# Fitting a nanobody to a bacteriocin immunity protein

The binder covers a helical surface of a bacteriocin immunity protein from Lacticaseibacillus, where an aspartate and an arginine lie near a stretch of nonpolar side chains and serines.

Target sequence: MMVSKDEVVQAMERLNTALAESHPNSDTARYVRQTLKNLTNSDGVAFTGTLQTFFNMAPSIKVSDNFAFSETEKALWDKVFSFKQLGSNLWGASL

Starting nanobody: QVQLVESGGALVQPGGSLRLSCAASGFPVRRLYVRWYRQAPGKEREWVAGILPNNGGPSYEDSVEGRFTISRDDARNTVYLQMNSLKPEDTAVYYCAALRLLGPYRYYQYWGQGTQVTVSS

Predicted complex (target, then binder):
């Protein structure tokens, strides 16, 4: 399945917005915000590298924050993480 | 095995500057997610700034952005917090904390003992 840069950024934007409202002081919210900024300001290998780093680090940062996602937050998180399963397909989508 | 030692806290006048250091041992600091927290008397500990491992870059709490700068010196295995334009509300014990990420949902977390910053005339 092919995924565009815009689709990835849009999903991260929605997650960022939700976490900024509910958990603005969490490491998770800050990391999502920083990741969104880096994704928006990059392309190609830099973009995919930023995204892969997020998949590797974000779960550990989230559990270190010791809070539970709401239903909305979990859905947005799962949408972002759905792109992890498409690693080589991300490379095939003109990123 | 990973240890963090903060230093540089002092008494300074409003408008002054300080540089805090967080010296890491036992693990390369470039591979740690290092954060500064602070806790003022009677208040909850709050996140101040963080620097992601490798090339992830810095981030800041809104009230300190533009005044504080976090940086990392890989050769000295140390993270710095440069604090400029200090205000009385910046008075707190500052703690260095680090995450060592072992993979999805696995981590170690380390804390320093803290360093006191006091801003008063």
């Amino acid at each position: 399945m092919m995924v565009s840069k815009d689709e990835v950024v849009q999903a991260m934007e929605r997650l960022n917005t939700a976490l900024a409202e509910s958990h603005p002081n969490s490491d998770t919210a800050r990391y999502v915000r920083q990741t969104l900024k880096n994704l928006t300001n990059s392309d190609g290998v830099a973009f995919t590298g930023t995204l892969q780093t997020f998949f590797n680090m974000a779960p550990s940062i989230k559990v270190s924050d010791n809070f539970a996602f709401s239903e909305t937050e979990k859905a947005l998180w799962d949408k972002v993480f759905s792109f992890k399963q498409l690693g080589s397909n991300l490379w095939g989508a003109s990123l | 095995q990973v240890q963090l030692v903060e230093s540089g806290g002092a008494l300074v006048q409003p408008g002054g500057s300080l540089r805090l250091s967080c010296a890491a041992s036992g693990f390369p600091v470039r591979r740690l997610y290092v954060r500064w927290y602070r806790q003022a008397p009677g208040k909850e500990r709050e996140w101040v700034a963080g620097i992601l491992p490798n090339n992830g870059g810095p981030s800041y709490e809104d009230s300190v952005e533009g005044r504080f700068t976090i940086s990392r010196d890989d050769a000295r295995n140390t993270v710095y917090l440069q604090m400029n334009s200090l205000k009385p509300e910046d008075t707190a014990v500052y703690y260095c904390a680090a995450l060592r990420l072992l993979g999805p949902y696995r981590y170690y977390q380390y804390w320093g003992q803290g360093t006191q910053v006091t801003v008063s005339s």

Every structure and binding outcome here comes from computation rather than experiment. Residues are numbered sequentially along each chain, not by an antibody scheme. All substitutions are in the binder, whose variable loops are CDR1, CDR2 and CDR3. Each design is built on the running best, initially the starting nanobody, and replaces it only if predicted to bind better.

## Y105G

Y105 in CDR3 rests against target P59 and V63. Would swapping the running best for the Y105G variant improve binding?

Prediction: No, it's a lateral change. The ring may be dispensable, though no reliable pose shows how the loop manages without it.

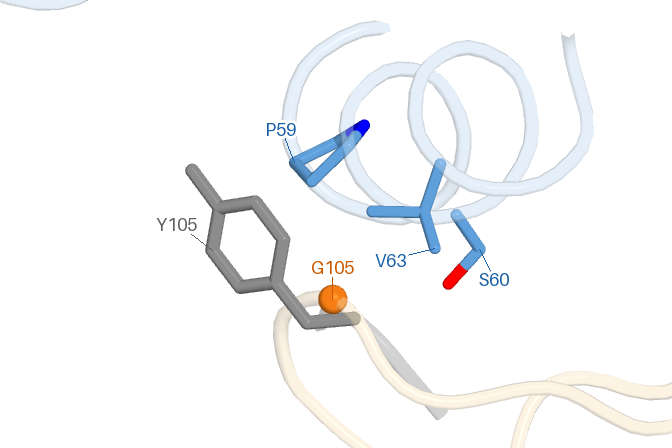
Y105G beside target P59, S60 and V63, with the old side chain gray, the new one orange and target residues blue. In every panel, a dashed line is a polar contact in that particular model; the description keeps to bonds found in a majority of the models.

## L99F+G103L

In CDR3, L99 touches target I61, and the G103 backbone hydrogen-bonds to target S60. Is this binder improved by L99F+G103L?

Prediction: It appears not; binding worsens. The new contacts are uncertain, and either larger side chain could crowd the interface.

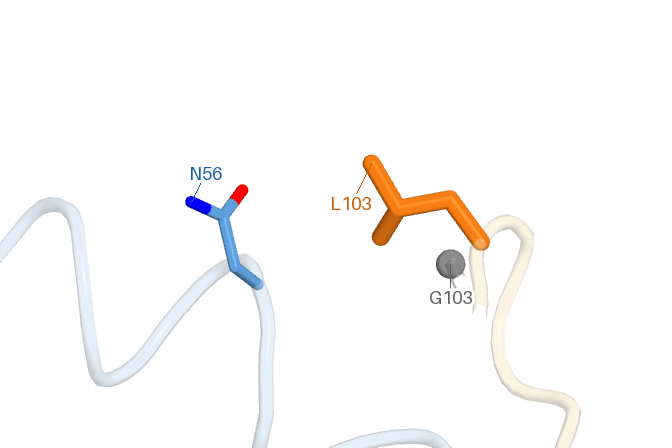
G103L near target N56, with the variant laid onto the earlier design's pose.

## G103N

G103 bonds to target S60 through its backbone. Which better describes the G103N variant: stronger than the running best, or weaker?

Prediction: Neither; it binds equivalently. Its pose is unresolved, but glycine does not seem essential here.

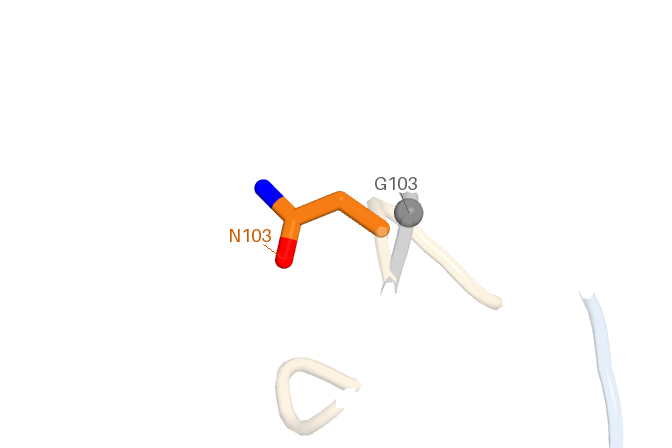
G103N, with no target residue close enough to draw.

## Y105L

The Y105 ring covers target P59 and V63. Does the Y105L variant bind more tightly than the running best?

Prediction: No; binding is weaker. No dependable pose emerges. Since glycine is tolerated, leucine's branched shape is a likelier cause than loss of the ring.

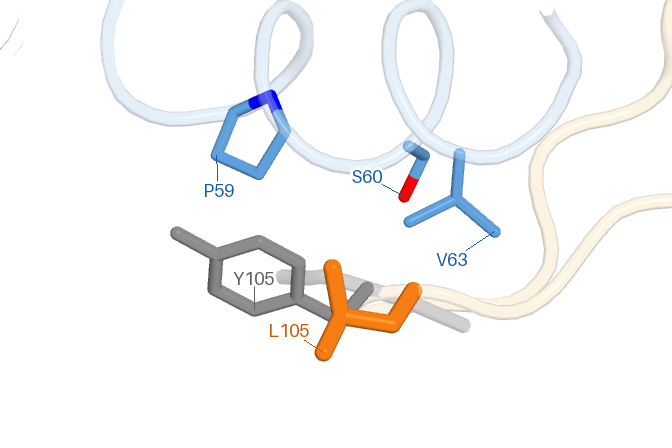
Y105L beside target P59, S60 and V63.

## Y107F

Y107 in CDR3 lies against target V63 and S64. Would the Y107F variant bind less well than the running best?

Prediction: Yes, less well. Phenylalanine lacks only the hydroxyl, so that group seems useful, though the pose is too uncertain to show why.

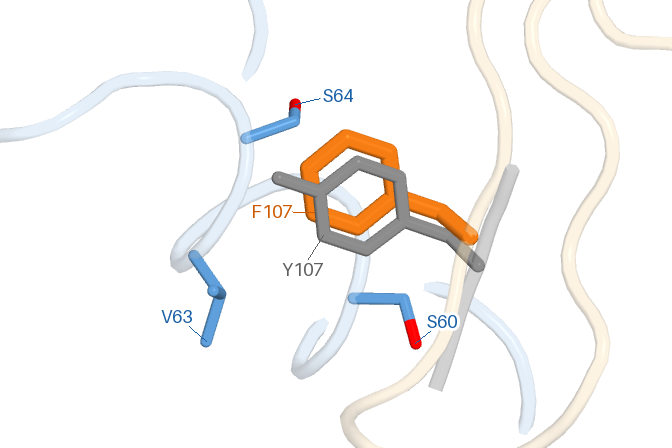
Y107F beside target S60, V63 and S64.

## L52Y

L52 in CDR2 contacts target Y31. What does L52Y do to binding?

Prediction: It strengthens binding, and L52Y is carried forward. Y52 touches both Y31 and Q34 of the target, so the larger ring probably covers this helix better. The gain comes despite three lost contacts: binder Y33 with target I61, binder Y37 with target D27, and binder E61 with target R30.

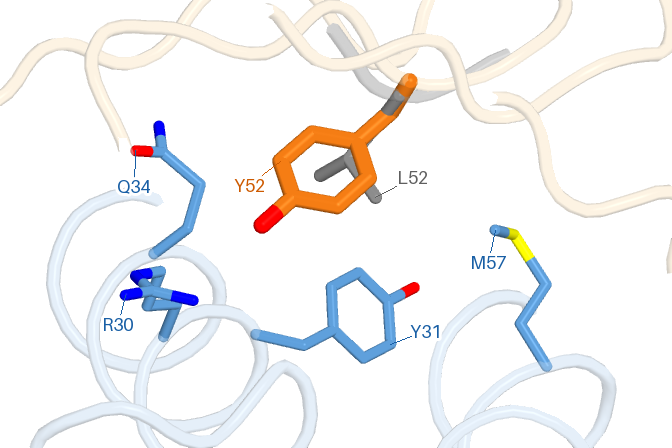
L52Y among target R30, Y31, Q34 and M57.

## Y105G on the L52Y design

Y105 now touches target P59 and V63 while its backbone hydrogen-bonds to target S60. Would trading the running best for the Y105G variant improve binding?

Prediction: No, it's a sideways move. G105 keeps the backbone bond, which may matter more than the ring's packing.

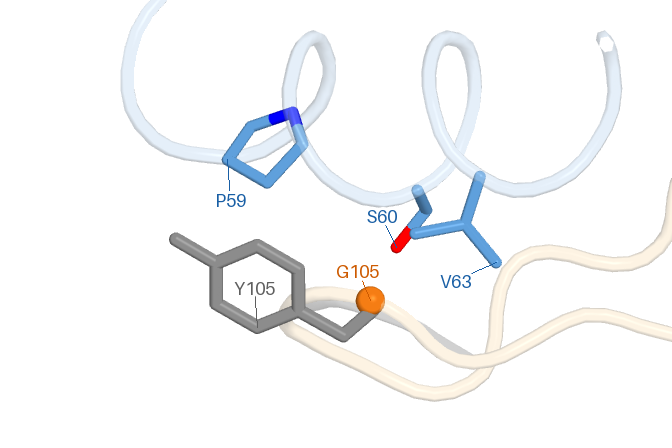
Y105G near target P59, S60 and V63.

## Y33R+R35L

Two CDR1 residues hold target D27: Y33 by packing and a hydrogen bond, R35 by a salt bridge. Is the binder improved by Y33R+R35L?

Prediction: It appears not; binding worsens greatly. The variant cannot be placed reliably. Leucine cannot form a salt bridge, and the new arginine apparently does not compensate, but either substitution could be responsible.

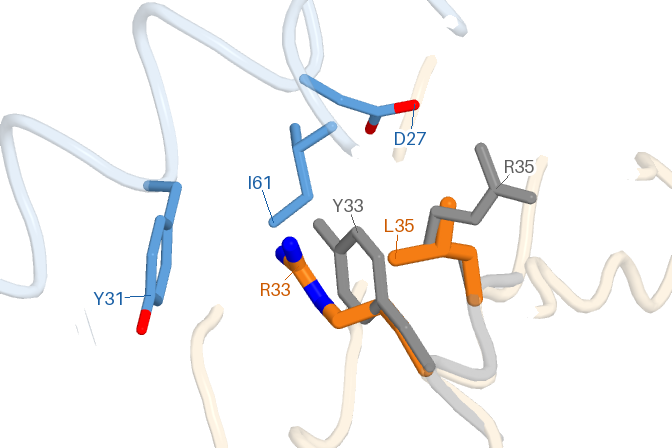
Y33R+R35L laid onto the earlier design's pose, near target D27, Y31 and I61.

## Y33R+G103N+Y105T

Y33 bonds to target D27, the G103 and Y105 backbones bond to target S60, and the Y105 ring meets target P59 and V63. Is the Y33R+G103N+Y105T variant a stronger binder than the running best, or a weaker one?

Prediction: A much weaker one. It has no trustworthy pose. Because G103N alone is tolerated in the starting nanobody, suspicion falls on Y33R, Y105T or the combination.

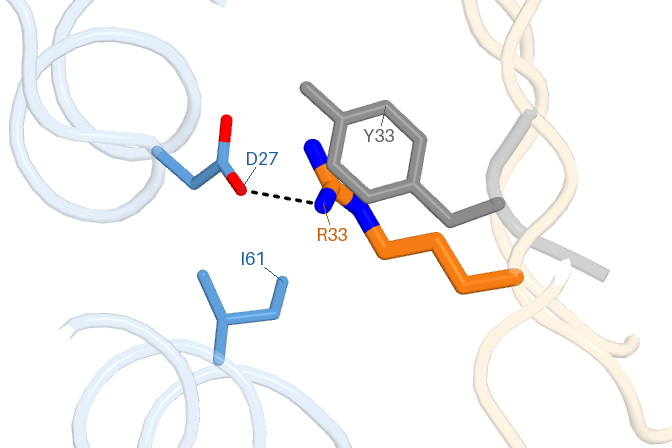
Y33R beside target D27 and I61.

## L101I

L101 in CDR3 nestles against target M57, S60 and I61. Does the L101I variant bind more tightly than the running best?

Prediction: Yes, more tightly, and L101I is kept. I101 touches the same three residues, and binder Y37 regains its hydrogen bond to target D27. Branching closer to the backbone may suit this largely nonpolar patch.

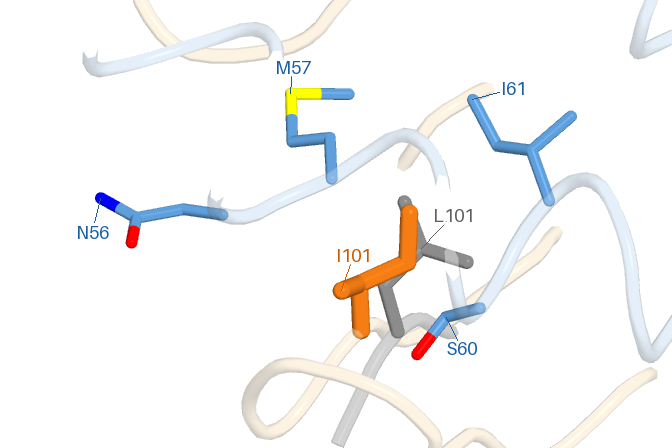
L101I among target N56, M57, S60 and I61.

## Y33T+G103A+P104L

Y33 now leans on target D27 and I61, G103 bonds to target S60, and P104 in CDR3 touches target P59. Would the Y33T+G103A+P104L variant bind less well than the running best?

Prediction: Yes, far less well. Its contacts are unresolved. Losing aromatic packing or proline's rigidity could hurt, but the three effects cannot be separated.

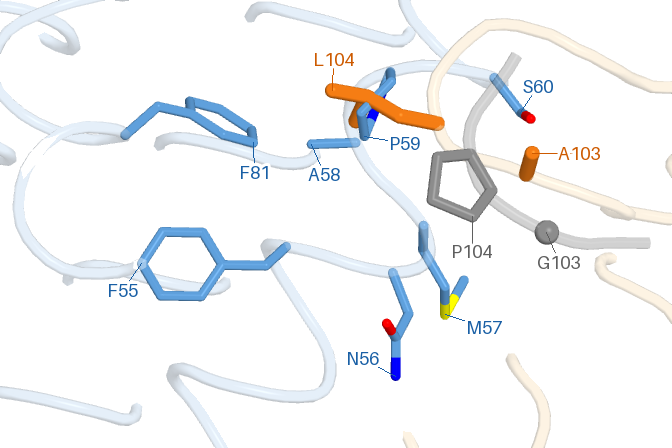
G103A+P104L laid onto the earlier design's pose, near target residues including N56, P59 and S60.

## R35N+G103L

R35 pairs with target D27, and the G103 backbone bonds to target S60. What does R35N+G103L do to binding?

Prediction: It weakens binding sharply. No convincing pose is found. Neutral asparagine gives up the charge pairing, a plausible cause, although G103L also appears in an earlier setback.

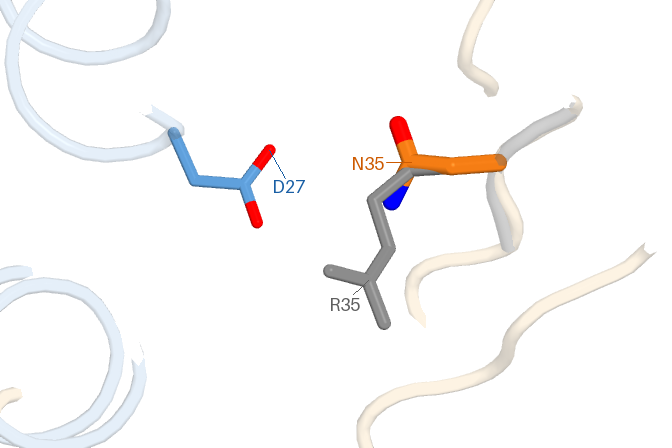
R35N near target D27, with the variant laid onto the earlier design's pose.

## Y105I

Y105 meets target P59 and V63, with a backbone bond to target S60. Would swapping the running best for the Y105I variant improve binding?

Prediction: No, a setback. Of those contacts, I105 keeps only V63, although binder L99 picks up target I61. As with leucine, a branched side chain seems to fit poorly, perhaps pulling the backbone away from target S60.

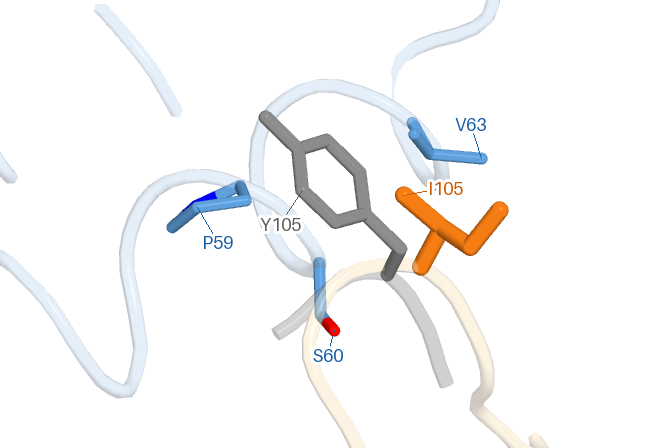
Y105I beside target P59, S60 and V63.

## L99T

L99 currently sits against target S64. Is the binder improved by L99T?

Prediction: It appears not; binding is about the same. T99 makes no lasting target contact, binder Y37 loses target D27, and binder Y107 loses target V63. These contacts apparently contribute little in this design.

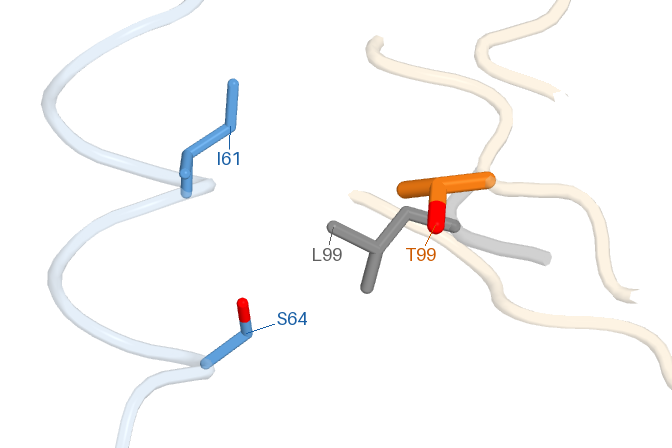
L99T near target I61 and S64.

## Y107N

Y107 spans target S60, V63 and S64. Which better describes the Y107N variant: stronger than the running best, or weaker?

Prediction: Weaker. N107 touches target S60 and hydrogen-bonds to its backbone, while binder L99 gains target I61. Neither gain seems to replace the ring's coverage of target V63 and S64.

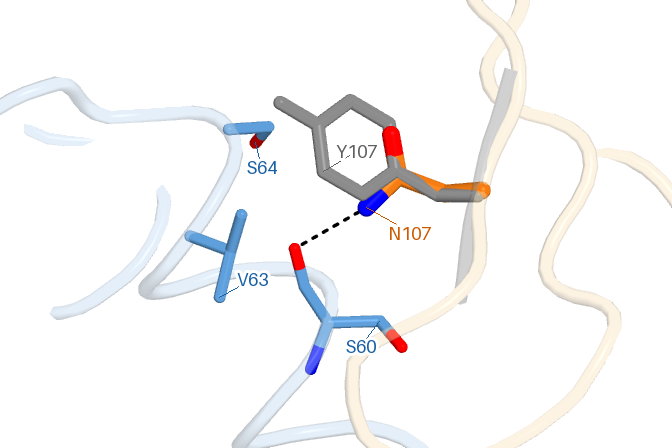
Y107N beside target S60, V63 and S64.

## G103N+Y105G

G103 and Y105 both make backbone bonds to target S60, and Y105 also touches target P59 and V63. Does the G103N+Y105G variant bind more tightly than the running best?

Prediction: Yes, it binds more tightly, and both substitutions are carried forward. Both backbone bonds persist, while binder Y37 loses its bond to target D27, so the contacts do not explain the gain. Each substitution alone is neutral in earlier designs, suggesting that they depend on each other or on binder I101.

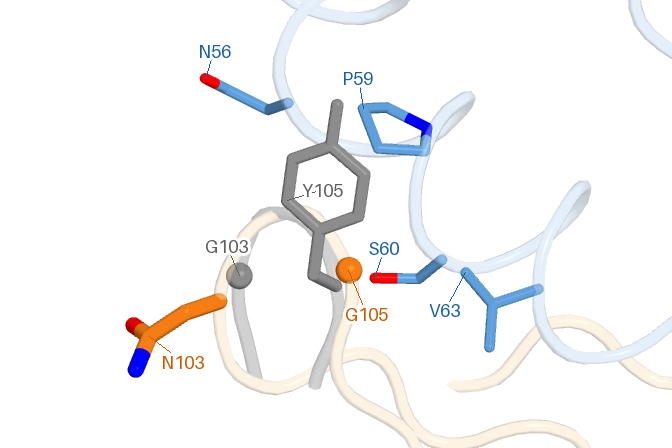
G103N+Y105G near target N56, P59, S60 and V63.

## G105I

G105 hydrogen-bonds to target S60 through its backbone. Would the G105I variant bind less well than the running best?

Prediction: Yes, far less well. I105 only grazes target S60, and binder R106 loses its backbone bond to that serine. Binder P104 gains bonds there but leaves target N56. The branched side chain probably forces the loop into a less favorable arrangement.

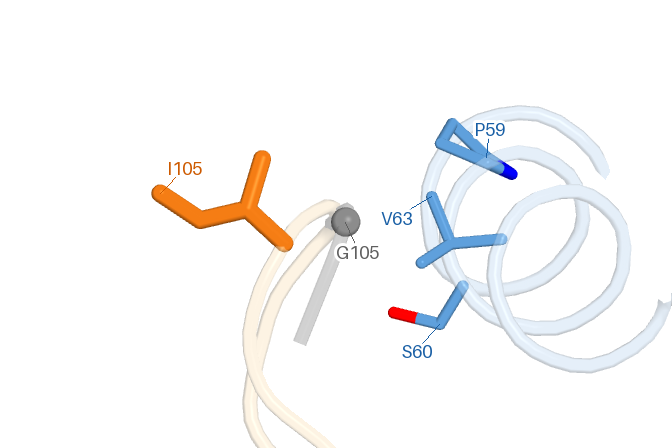
G105I beside target P59, S60 and V63.

## S59D+Y107F

Binder S59 in CDR2 just brushes target Q34, while Y107 rests on target V63 and S64. What does S59D+Y107F do to binding?

Prediction: It weakens binding. Yet D59 forms a salt bridge with target R33, and F107 touches target S60, V63 and S64. Given the earlier Y107F result, the missing hydroxyl is the likelier cause; the effect of S59D alone is unknown.

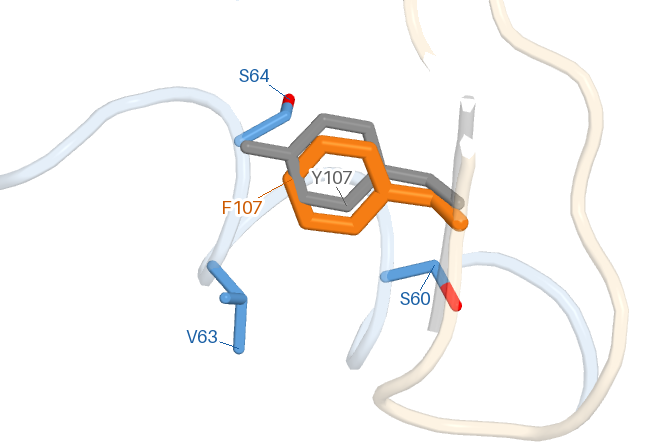
Y107F near target S60, V63 and S64.

## R30S+N54G+Y108E

Binder R30 in CDR1, N54 in CDR2 and Y108 in CDR3 have no persistent target contacts. Would swapping the running best for the R30S+N54G+Y108E variant improve binding?

Prediction: Yes, an improvement, and all three are kept. The new residues make no persistent contacts either. Altered loop shape or a more negative charge might help, but no single substitution can be credited.

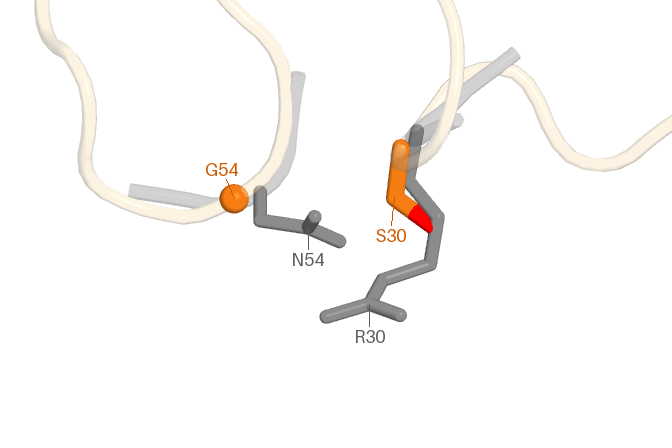
R30S+N54G, with no target residue close enough to draw.

## What does this target want from a binder?

The overall best design carries R30S+L52Y+N54G+L101I+G103N+Y105G+Y108E. It is predicted to bind far better than the starting nanobody, with moderate confidence in its modelled interface.

Final sequence: QVQLVESGGALVQPGGSLRLSCAASGFPVSRLYVRWYRQAPGKEREWVAGIYPGNGGPSYEDSVEGRFTISRDDARNTVYLQMNSLKPEDTAVYYCAALRILNPGRYEQYWGQGTQVTVSS

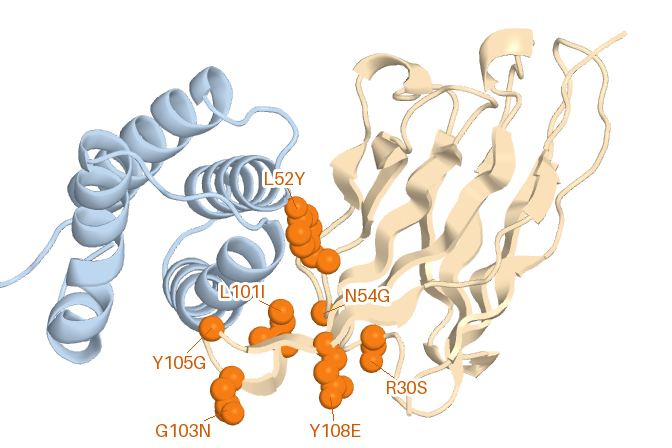
The final complex, with the target pale blue, the binder pale orange and side chains that differ from the start as orange spheres.

The predictions favor keeping binder Y33 and R35 around target D27, supplying a hydrogen-bonding ring and a positive charge. Every design replacing either fares far worse, though always with other substitutions present. Nearby, binder W47 rests on target R30, tyrosine is favored over leucine at binder position 52 against target Y31 and Q34, and the binder's G56 backbone bonds to target Q34 and N38.

In CDR3, the predictions favor nonpolar I101 against target M57, and Y107, with both ring and hydroxyl, over target V63 and S64. Between them, P104 lies on target N56 and P59, while the backbones of N103, G105 and R106 hydrogen-bond to target S60. The predictions favor preserving that arrangement by pairing asparagine at binder position 103 with glycine at 105, and avoiding leucine or isoleucine at 105 and phenylalanine or asparagine at 107.